The target is an acylphosphatase from Methanoregula sp.

Target sequence: MMRATLVATGKVQGVGYRQFVSVCAHNHGLHGTVQNMPDGSVQIIAEGSLAALDEFARLVWAHGEPEILVDGMQITQGEATGEFKGFWVKW

Starting binder: QNYLKGMSPELREFFIFYGELTDMKKPSPELAERVYRLAMRALKTPQLKEGMREVYEEIMKAIQ

The predicted pose of the binder on its target:
Amino acid sequence: MMRATLVATGKVQGVGYRQFVSVCAHNHGLHGTVQNMPDGSVQIIAEGSLAALDEFARLVWAHGEPEILVDGMQITQGEATGEFKGFWVKW
Amino acid sequence: QNYLKGMSPELREFFIFYGELTDMKKPSPELAERVYRLAMRALKTPQLKEGMREVYEEIMKAIQ
Repeated sequence: MMRATLVATGKVQGVGYRQFVSVCAHNHGLHGTVQNMPDGSVQIIAEGSLAALDEFARLVWAHGEPEILVDGMQITQGEATGEFKGFWVKW
Repeated sequence: QNYLKGMSPELREFFIFYGELTDMKKPSPELAERVYRLAMRALKTPQLKEGMREVYEEIMKAIQ
């Protein structure tokens, strides 16, 4: 199991992005969190198979979602801890 | 929106209300309780149910 930490920038807060990410993660069996950051970015921590994480990373650009505009994504990979029980929003 | 297509009605309803809850600056205890009930019907594994239970408990501690 792998971990991906993604930091999305753009029009990503207040536009339903955290919910979109949560649904994507659920549909791919990924566990972790998504959180609005004070600088206006969204941090995503997702754990699962490399194949699921690769597809998830493409999906979270949110192409086809008119209210969401992702203009940048920073991705860091590492080893999973297995600490998450599902995928949930962090306030 | 389109990302909810293909879900069971129970799961779609859960995600709709879960999204509403997470959009609030201060969570409503009534909405949190409704989301919890929807989750227990819609989420299928014990691990997912336990994770949501923990989320619900943290929300209720923060309100109470």

Every structure and every effect on binding described here is a computed prediction, not a measurement.

## Trial 1: positions 3 and 14

What happens when the binder takes p.Tyr3Phe and p.Phe14His? It scores far below the starting design. Tyr3, in the opening loop, lies against the target's Gln19, Phe20, Val23 and Glu65, while Phe14, in helix 1, meets target Trp88. The variant loses a hydroxyl and gains a more polar ring, but it cannot be placed reliably, so the cause stays open.

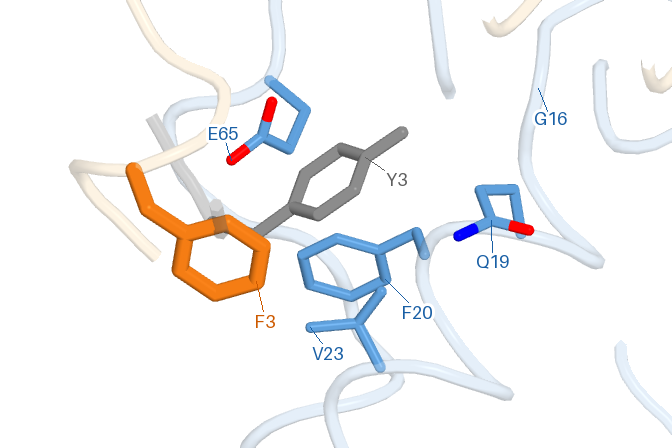
Binder p.Tyr3Phe near target Gln19, Phe20, Val23 and Glu65, with the old side chain gray, the new one orange and target residues blue. Here and below, any dashes link polar atoms that lie close in one sampled model; some don't hold up in repeat predictions, and the text doesn't count them.

## Trial 2: positions 11 and 54

How do p.Leu11Phe and p.Glu54Tyr fare? Predicted affinity is much lower. Leu11, in helix 1, rests against target His26, and Glu54, in helix 3, forms a salt bridge with target Lys85. Tyrosine cannot supply that negative charge, a plausible cost, though no trustworthy complex emerges to check it.

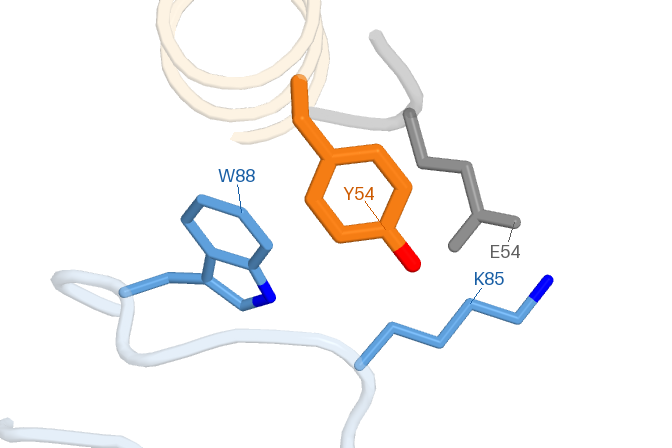
Binder p.Glu54Tyr beside target Lys85 and Trp88.

## Trial 3: positions 15 and 54

What about p.Phe15Leu with p.Glu54Val? The pair badly underperforms in silico. Phe15, in helix 1, covers Gln19, Val23 and His26 on a target helix. Leucine offers less surface, and valine gives up the charge facing Lys85. Either could matter, and the binding geometry is left uncertain.

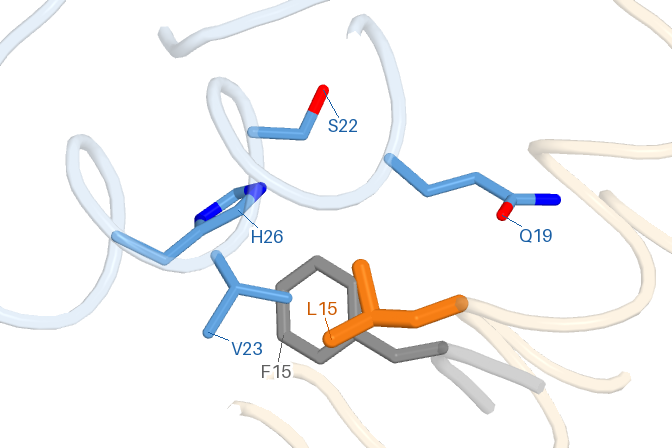
Binder p.Phe15Leu with target Gln19, Ser22, Val23 and His26.

## Trial 4: positions 23 and 52

Where do p.Asp23Thr and p.Met52Ala leave the design? Far below the starting binder in score, and without a dependable docking. Asp23, at the end of helix 1, only grazes target Arg18, whereas Met52, in helix 3, leans on target Trp88. Alanine may leave that large ring poorly covered, although removing an acid near arginine could also contribute.

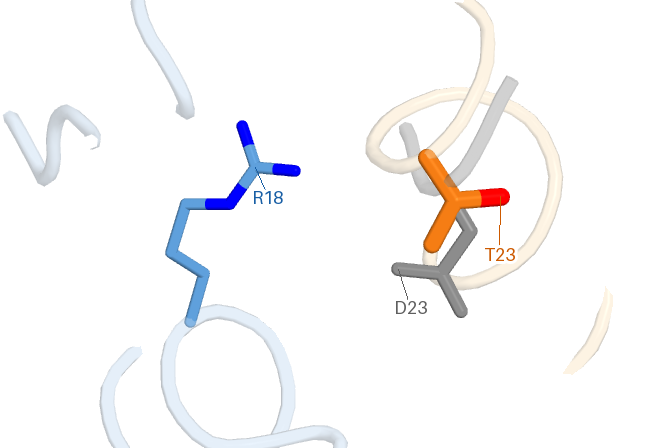
Binder p.Asp23Thr near target Arg18.

## Trial 5: positions 11 and 18

What do p.Leu11Glu and p.Tyr18Ala do to helix 1? They are predicted to be strongly deleterious. Tyr18 lies against Trp88 and Val89 on a target strand and hydrogen-bonds to the Val89 backbone. Alanine can fill neither role, while glutamate replaces a greasy contact with target His26 by a charge. The variant's placement is unresolved.

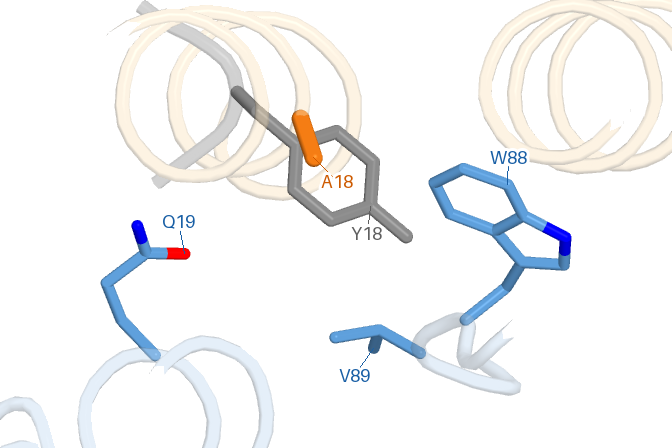
Binder p.Tyr18Ala, laid onto the earlier design's pose, with target Gln19, Trp88 and Val89.

## Trial 6: positions 11 and 18 again

And if p.Tyr18Ala is paired with p.Leu11Phe? Predicted affinity is again far lower, with no credible binding mode. The shared loss of Tyr18 is a natural suspect. However, p.Leu11Phe also featured in trial 2, so the binder may need its leucine too.

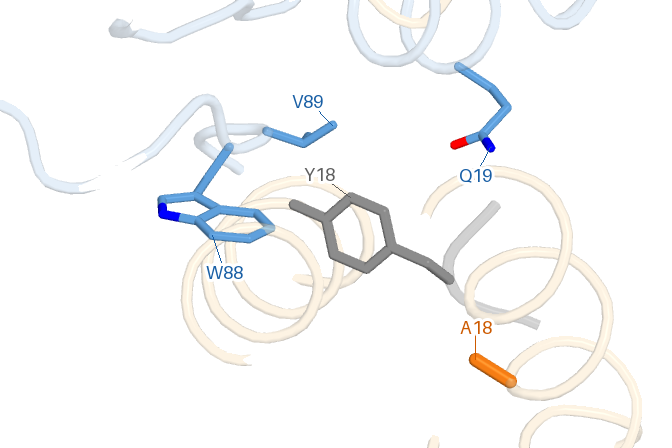
Binder p.Tyr18Ala, overlaid on the earlier design's pose, beside target Gln19, Trp88 and Val89.

## Trial 7: position 15

What does p.Phe15Tyr do alone? It scores above the starting design and becomes the current lead. Tyr15 keeps the contacts with target Gln19, Val23 and His26, including a backbone hydrogen bond to Gln19, and now reaches Ser22. A ring with a polar tip plausibly suits this mixed polar and greasy patch, although the hydroxyl shows no hydrogen bond to the target.

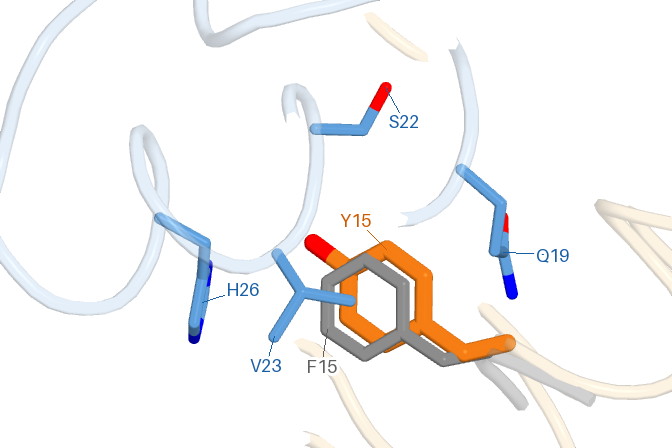
Binder p.Phe15Tyr with target Gln19, Ser22, Val23 and His26.

## Trial 8: positions 39 and 55

How does the current lead respond to p.Ala39Gly and p.Val55Phe? It loses ground, with lower predicted affinity. Position 39, in helix 2, has no lasting contact with the target. In helix 3, Val55 meets target Trp88, and the larger Phe55 also reaches Trp91. But binder Phe14 and Leu43 lose Trp88, and Tyr15 loses its backbone bond to Gln19. New hydrogen bonds from Tyr3, Tyr15 and Tyr18 apparently do not compensate.

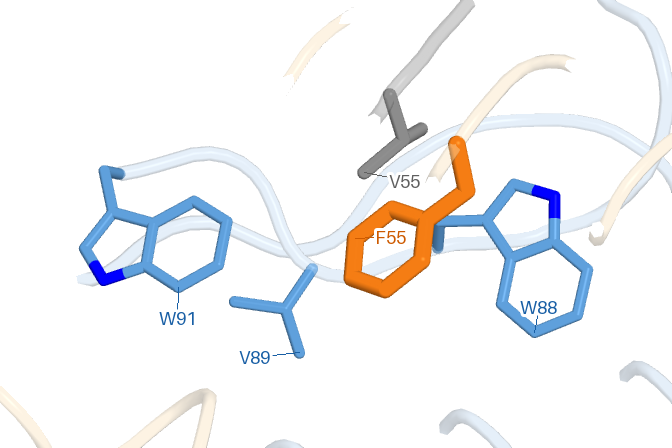
Binder p.Val55Phe with target Trp88, Val89 and Trp91.

## Trial 9: positions 19 and 55

What if p.Val55Phe comes with p.Gly19Ala? This variant scores far below the current lead. The binder's Gly19, in helix 1, just brushes the target's Gln19. Both mutations add bulk at the interface, which this version of the binder may not accommodate, but the modelled complex is too uncertain to tell.

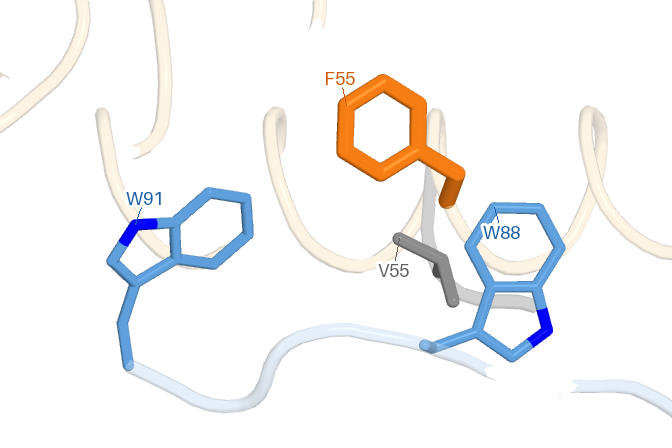
Binder p.Val55Phe beside target Trp88 and Trp91.

## Trial 10: positions 48 and 55

How does p.Leu48Asp combine with p.Val55Phe? The result greatly underperforms the current lead in silico. Leu48, in helix 3, sits loosely by target His31, Gly86 and Trp88, and aspartate only skims the latter two. Phe55 again reaches Trp91, and the binder's opening loop gains hydrogen bonds to target Gly64 and Glu65. Meanwhile, binder Gln47 leaves Lys85 and Tyr15 loses its bond to Gln19.

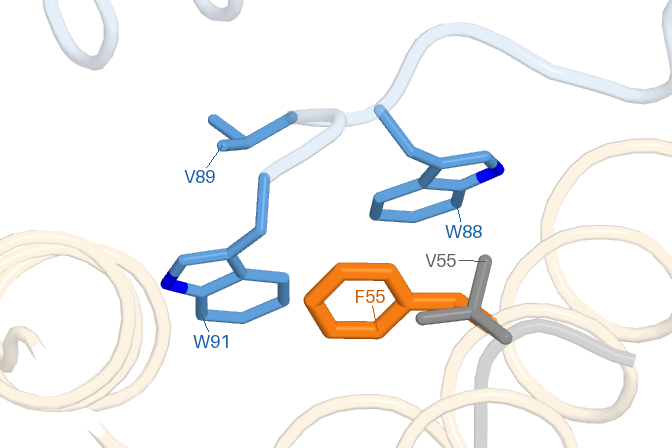
Binder p.Val55Phe near target Trp88, Val89 and Trp91.

## Trial 11: position 48

What is the effect of p.Leu48Asp by itself? It is predicted to be strongly deleterious, enough to account for the previous outcome. Asp48 makes only glancing contacts, and Gln47 again loses target Lys85, although binder Glu50 gains a salt bridge there and Val55 reaches Trp91. A charge is probably costly in this partly sheltered spot beside Trp88.

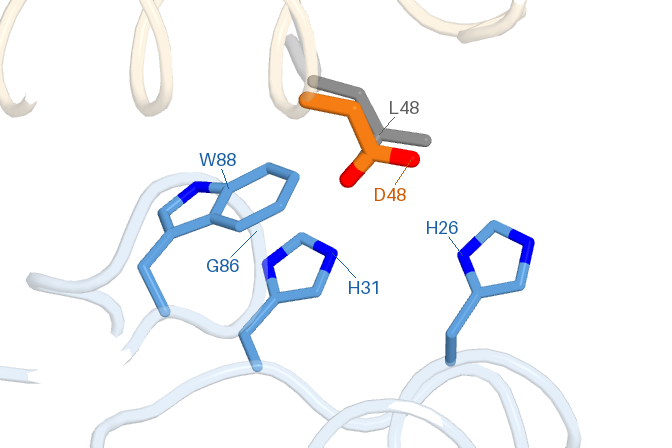
Binder p.Leu48Asp with target His26, His31, Gly86 and Trp88.

## Trial 12: positions 48 and 51

What follows from p.Leu48Val and p.Gly51Tyr in helix 3? Predicted affinity is far lower, and the binder finds no convincing position. Gly51 passes close to target Lys85 and Trp88, so there may be no room for tyrosine. The shorter valine could also leave a gap at position 48.

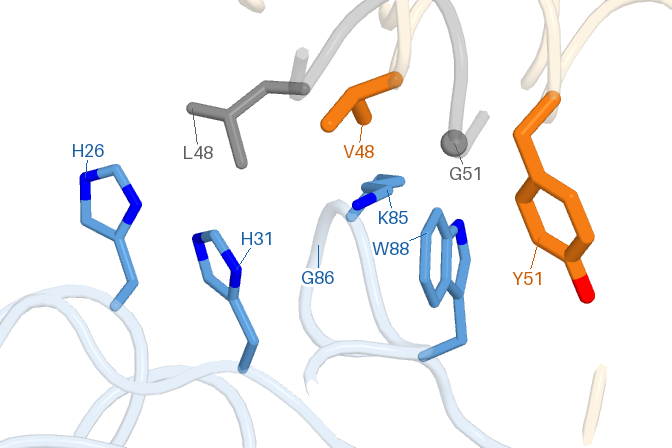
Binder p.Gly51Tyr and p.Leu48Val with target His26, His31, Lys85, Gly86 and Trp88.

## Trial 13: positions 28 and 39

What comes of p.Ser28Asp and p.Ala39Gly? The variant outperforms the current lead in silico and replaces it. Neither position 28, in a loop, nor position 39 consistently touches the target, before or after. Elsewhere, the backbone of binder Met24 gains a hydrogen bond to target Trp91, while Phe14 loses Trp88. The binder may settle differently, but direct contacts cannot explain the gain or assign it to either mutation.

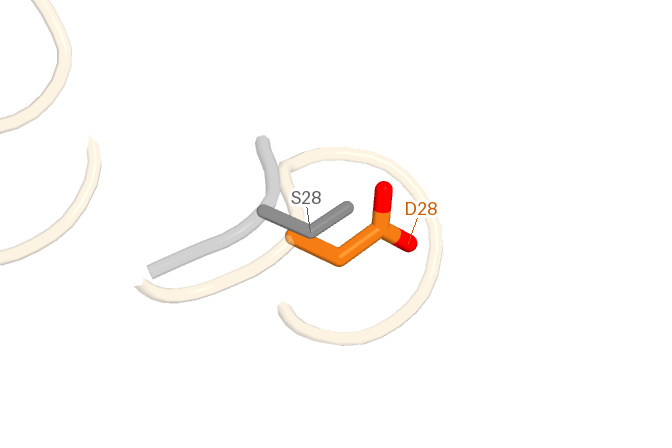
Binder p.Ser28Asp, with no target residue close enough to be drawn.

## Trial 14: positions 15 and 48

How do p.Tyr15Phe and p.Leu48Phe compare with the current lead? They score far below it. Phe48 makes firmer contact than leucine with target His31, Gly86 and Trp88, but Phe15 no longer rests against Gln19. Binder Met24 and Pro27 also lose Trp91, and Gln47 loses Lys85. Undoing trial 7 probably contributes, though the new ring at 48 may share responsibility.

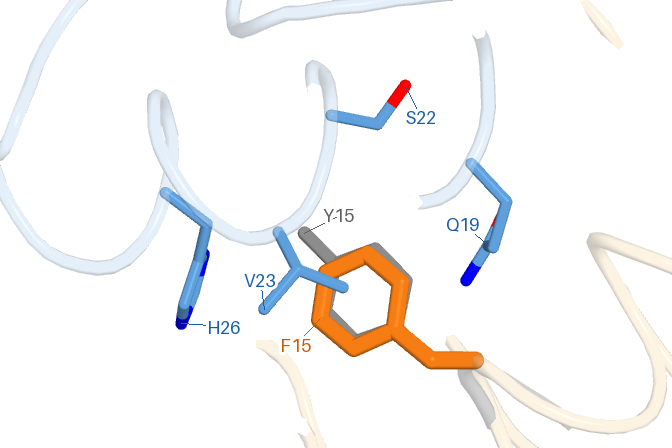
Binder p.Tyr15Phe with target Gln19, Ser22, Val23 and His26.

## Trial 15: positions 19 and 55 again

What do p.Gly19Ala and p.Val55Phe do on the present background? They are predicted to be beneficial, and the variant becomes the current lead. Ala19 sets its methyl against target Gln19, Phe55 spans Trp88 and Trp91, and binder Thr22 gains a hydrogen bond to Gln19. These gains seem to outweigh Tyr3 losing Glu65 and Tyr15 losing Ser22 and its bond to Gln19.

The same pair scored very poorly in trial 9. The only sequence difference is Asp28 and Gly39, suggesting that residues outside the interface can determine whether extra bulk fits.

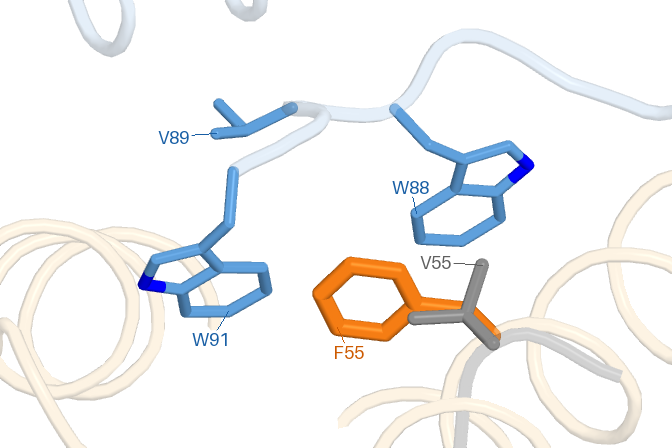
Binder p.Val55Phe alongside target Trp88, Val89 and Trp91.

## Trial 16: positions 4 and 18

What happens with p.Leu4Thr and p.Tyr18Met? Predicted affinity falls far below the current lead's, and the docking is unreliable. Leu4, in the opening loop, now only lightly touches target Val23. Methionine, like alanine, lacks the ring and hydroxyl that Tyr18 presents to target Trp88 and Val89. That loss is the likelier cause, though it is never tested alone.

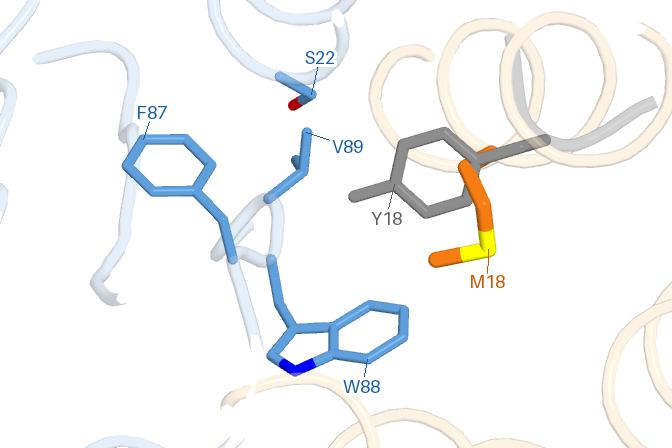
Binder p.Tyr18Met, laid onto the earlier design's pose, with target Ser22, Phe87, Trp88 and Val89.

## Trial 17: position 48 again

What does p.Leu48Tyr change? It is predicted to be about neutral, so the current lead stays. Where leucine made light contact, Tyr48 nestles against target His26, Gly86, Phe87 and Trp88 and hydrogen-bonds to the backbones of Leu30 and Phe87. Binder Gln47 loses Lys85, which may offset this. A richer set of contacts need not mean higher predicted affinity.

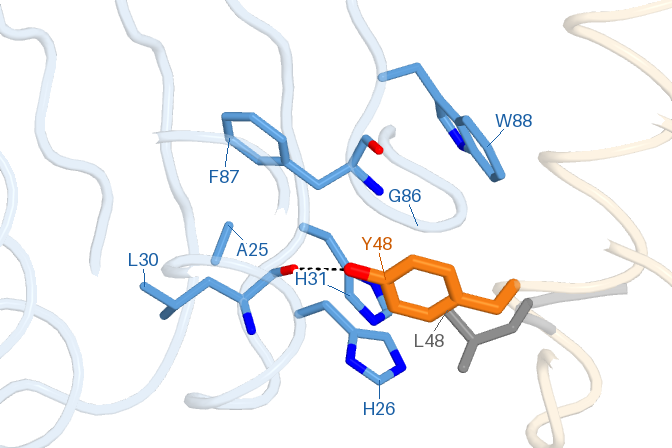
Binder p.Leu48Tyr with target His26, Leu30, Gly86, Phe87 and Trp88.

## Trial 18: positions 43 and 50

How do p.Leu43Phe and p.Glu50Leu perform? They score below the current lead. In the loop before helix 3, Phe43 presses on target His26 and Trp88, which leucine only grazed. Binder Tyr18 trades Trp88 for contact and a hydrogen bond with Ser22. In helix 3, Leu50 still touches target Lys85 but cannot keep glutamate's salt bridge. Either loss could explain the drop.

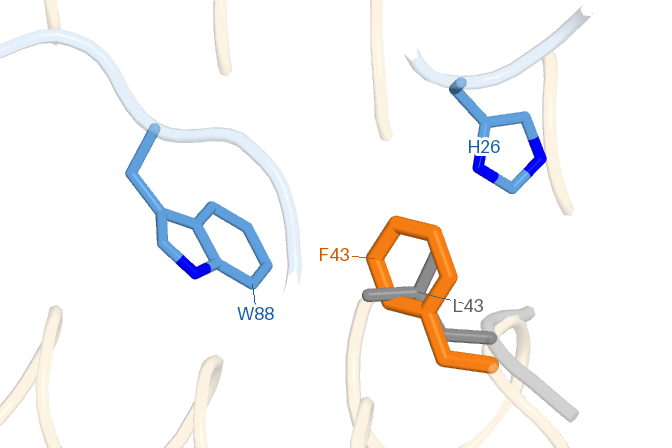
Binder p.Leu43Phe beside target His26 and Trp88.

## What this target wants

The best design overall comes from trial 15 and carries p.Phe15Tyr, p.Gly19Ala, p.Ser28Asp, p.Ala39Gly and p.Val55Phe. It scores far above the starting binder, with a confidently predicted interface.

Final binder: QNYLKGMSPELREFYIFYAELTDMKKPDPELAERVYRLGMRALKTPQLKEGMREFYEEIMKAIQ

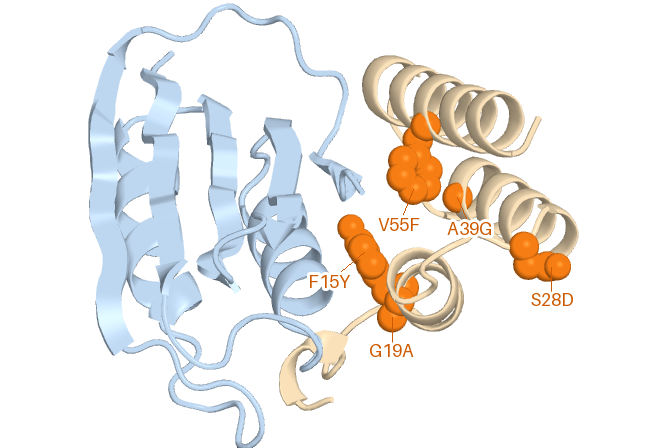
The whole final complex, with the target pale blue, the binder pale orange and side chains that differ from the start as orange spheres.

Along the target helix bearing Gln19, Val23 and His26, the predictions favor aromatic and hydrophobic cover from binder Tyr3, Met7, Leu11 and Tyr15, with a small Ala19 and a hydrogen-bonding Thr22 at Gln19. Tyrosine at 15 has the clearest support, since it improves the design on its own.

Around target Trp88, Val89 and Trp91, they favor Tyr18, with its bond to the Val89 backbone, and hydrophobic Met52, Phe55 and Ile59. The Ala19 and Phe55 pair helps only once Asp28 and Gly39 are present. Target Lys85 is best served by acidic Glu50 and Glu54, with Gln47 alongside, while position 48 accepts leucine or tyrosine.

The clearest thing to avoid is aspartate at 48. On the weaker evidence of paired mutations, the predictions also disfavor replacing Tyr18 or Leu11, shrinking positions 15 or 52, putting a large ring at Gly51, and removing the charges that face Lys85.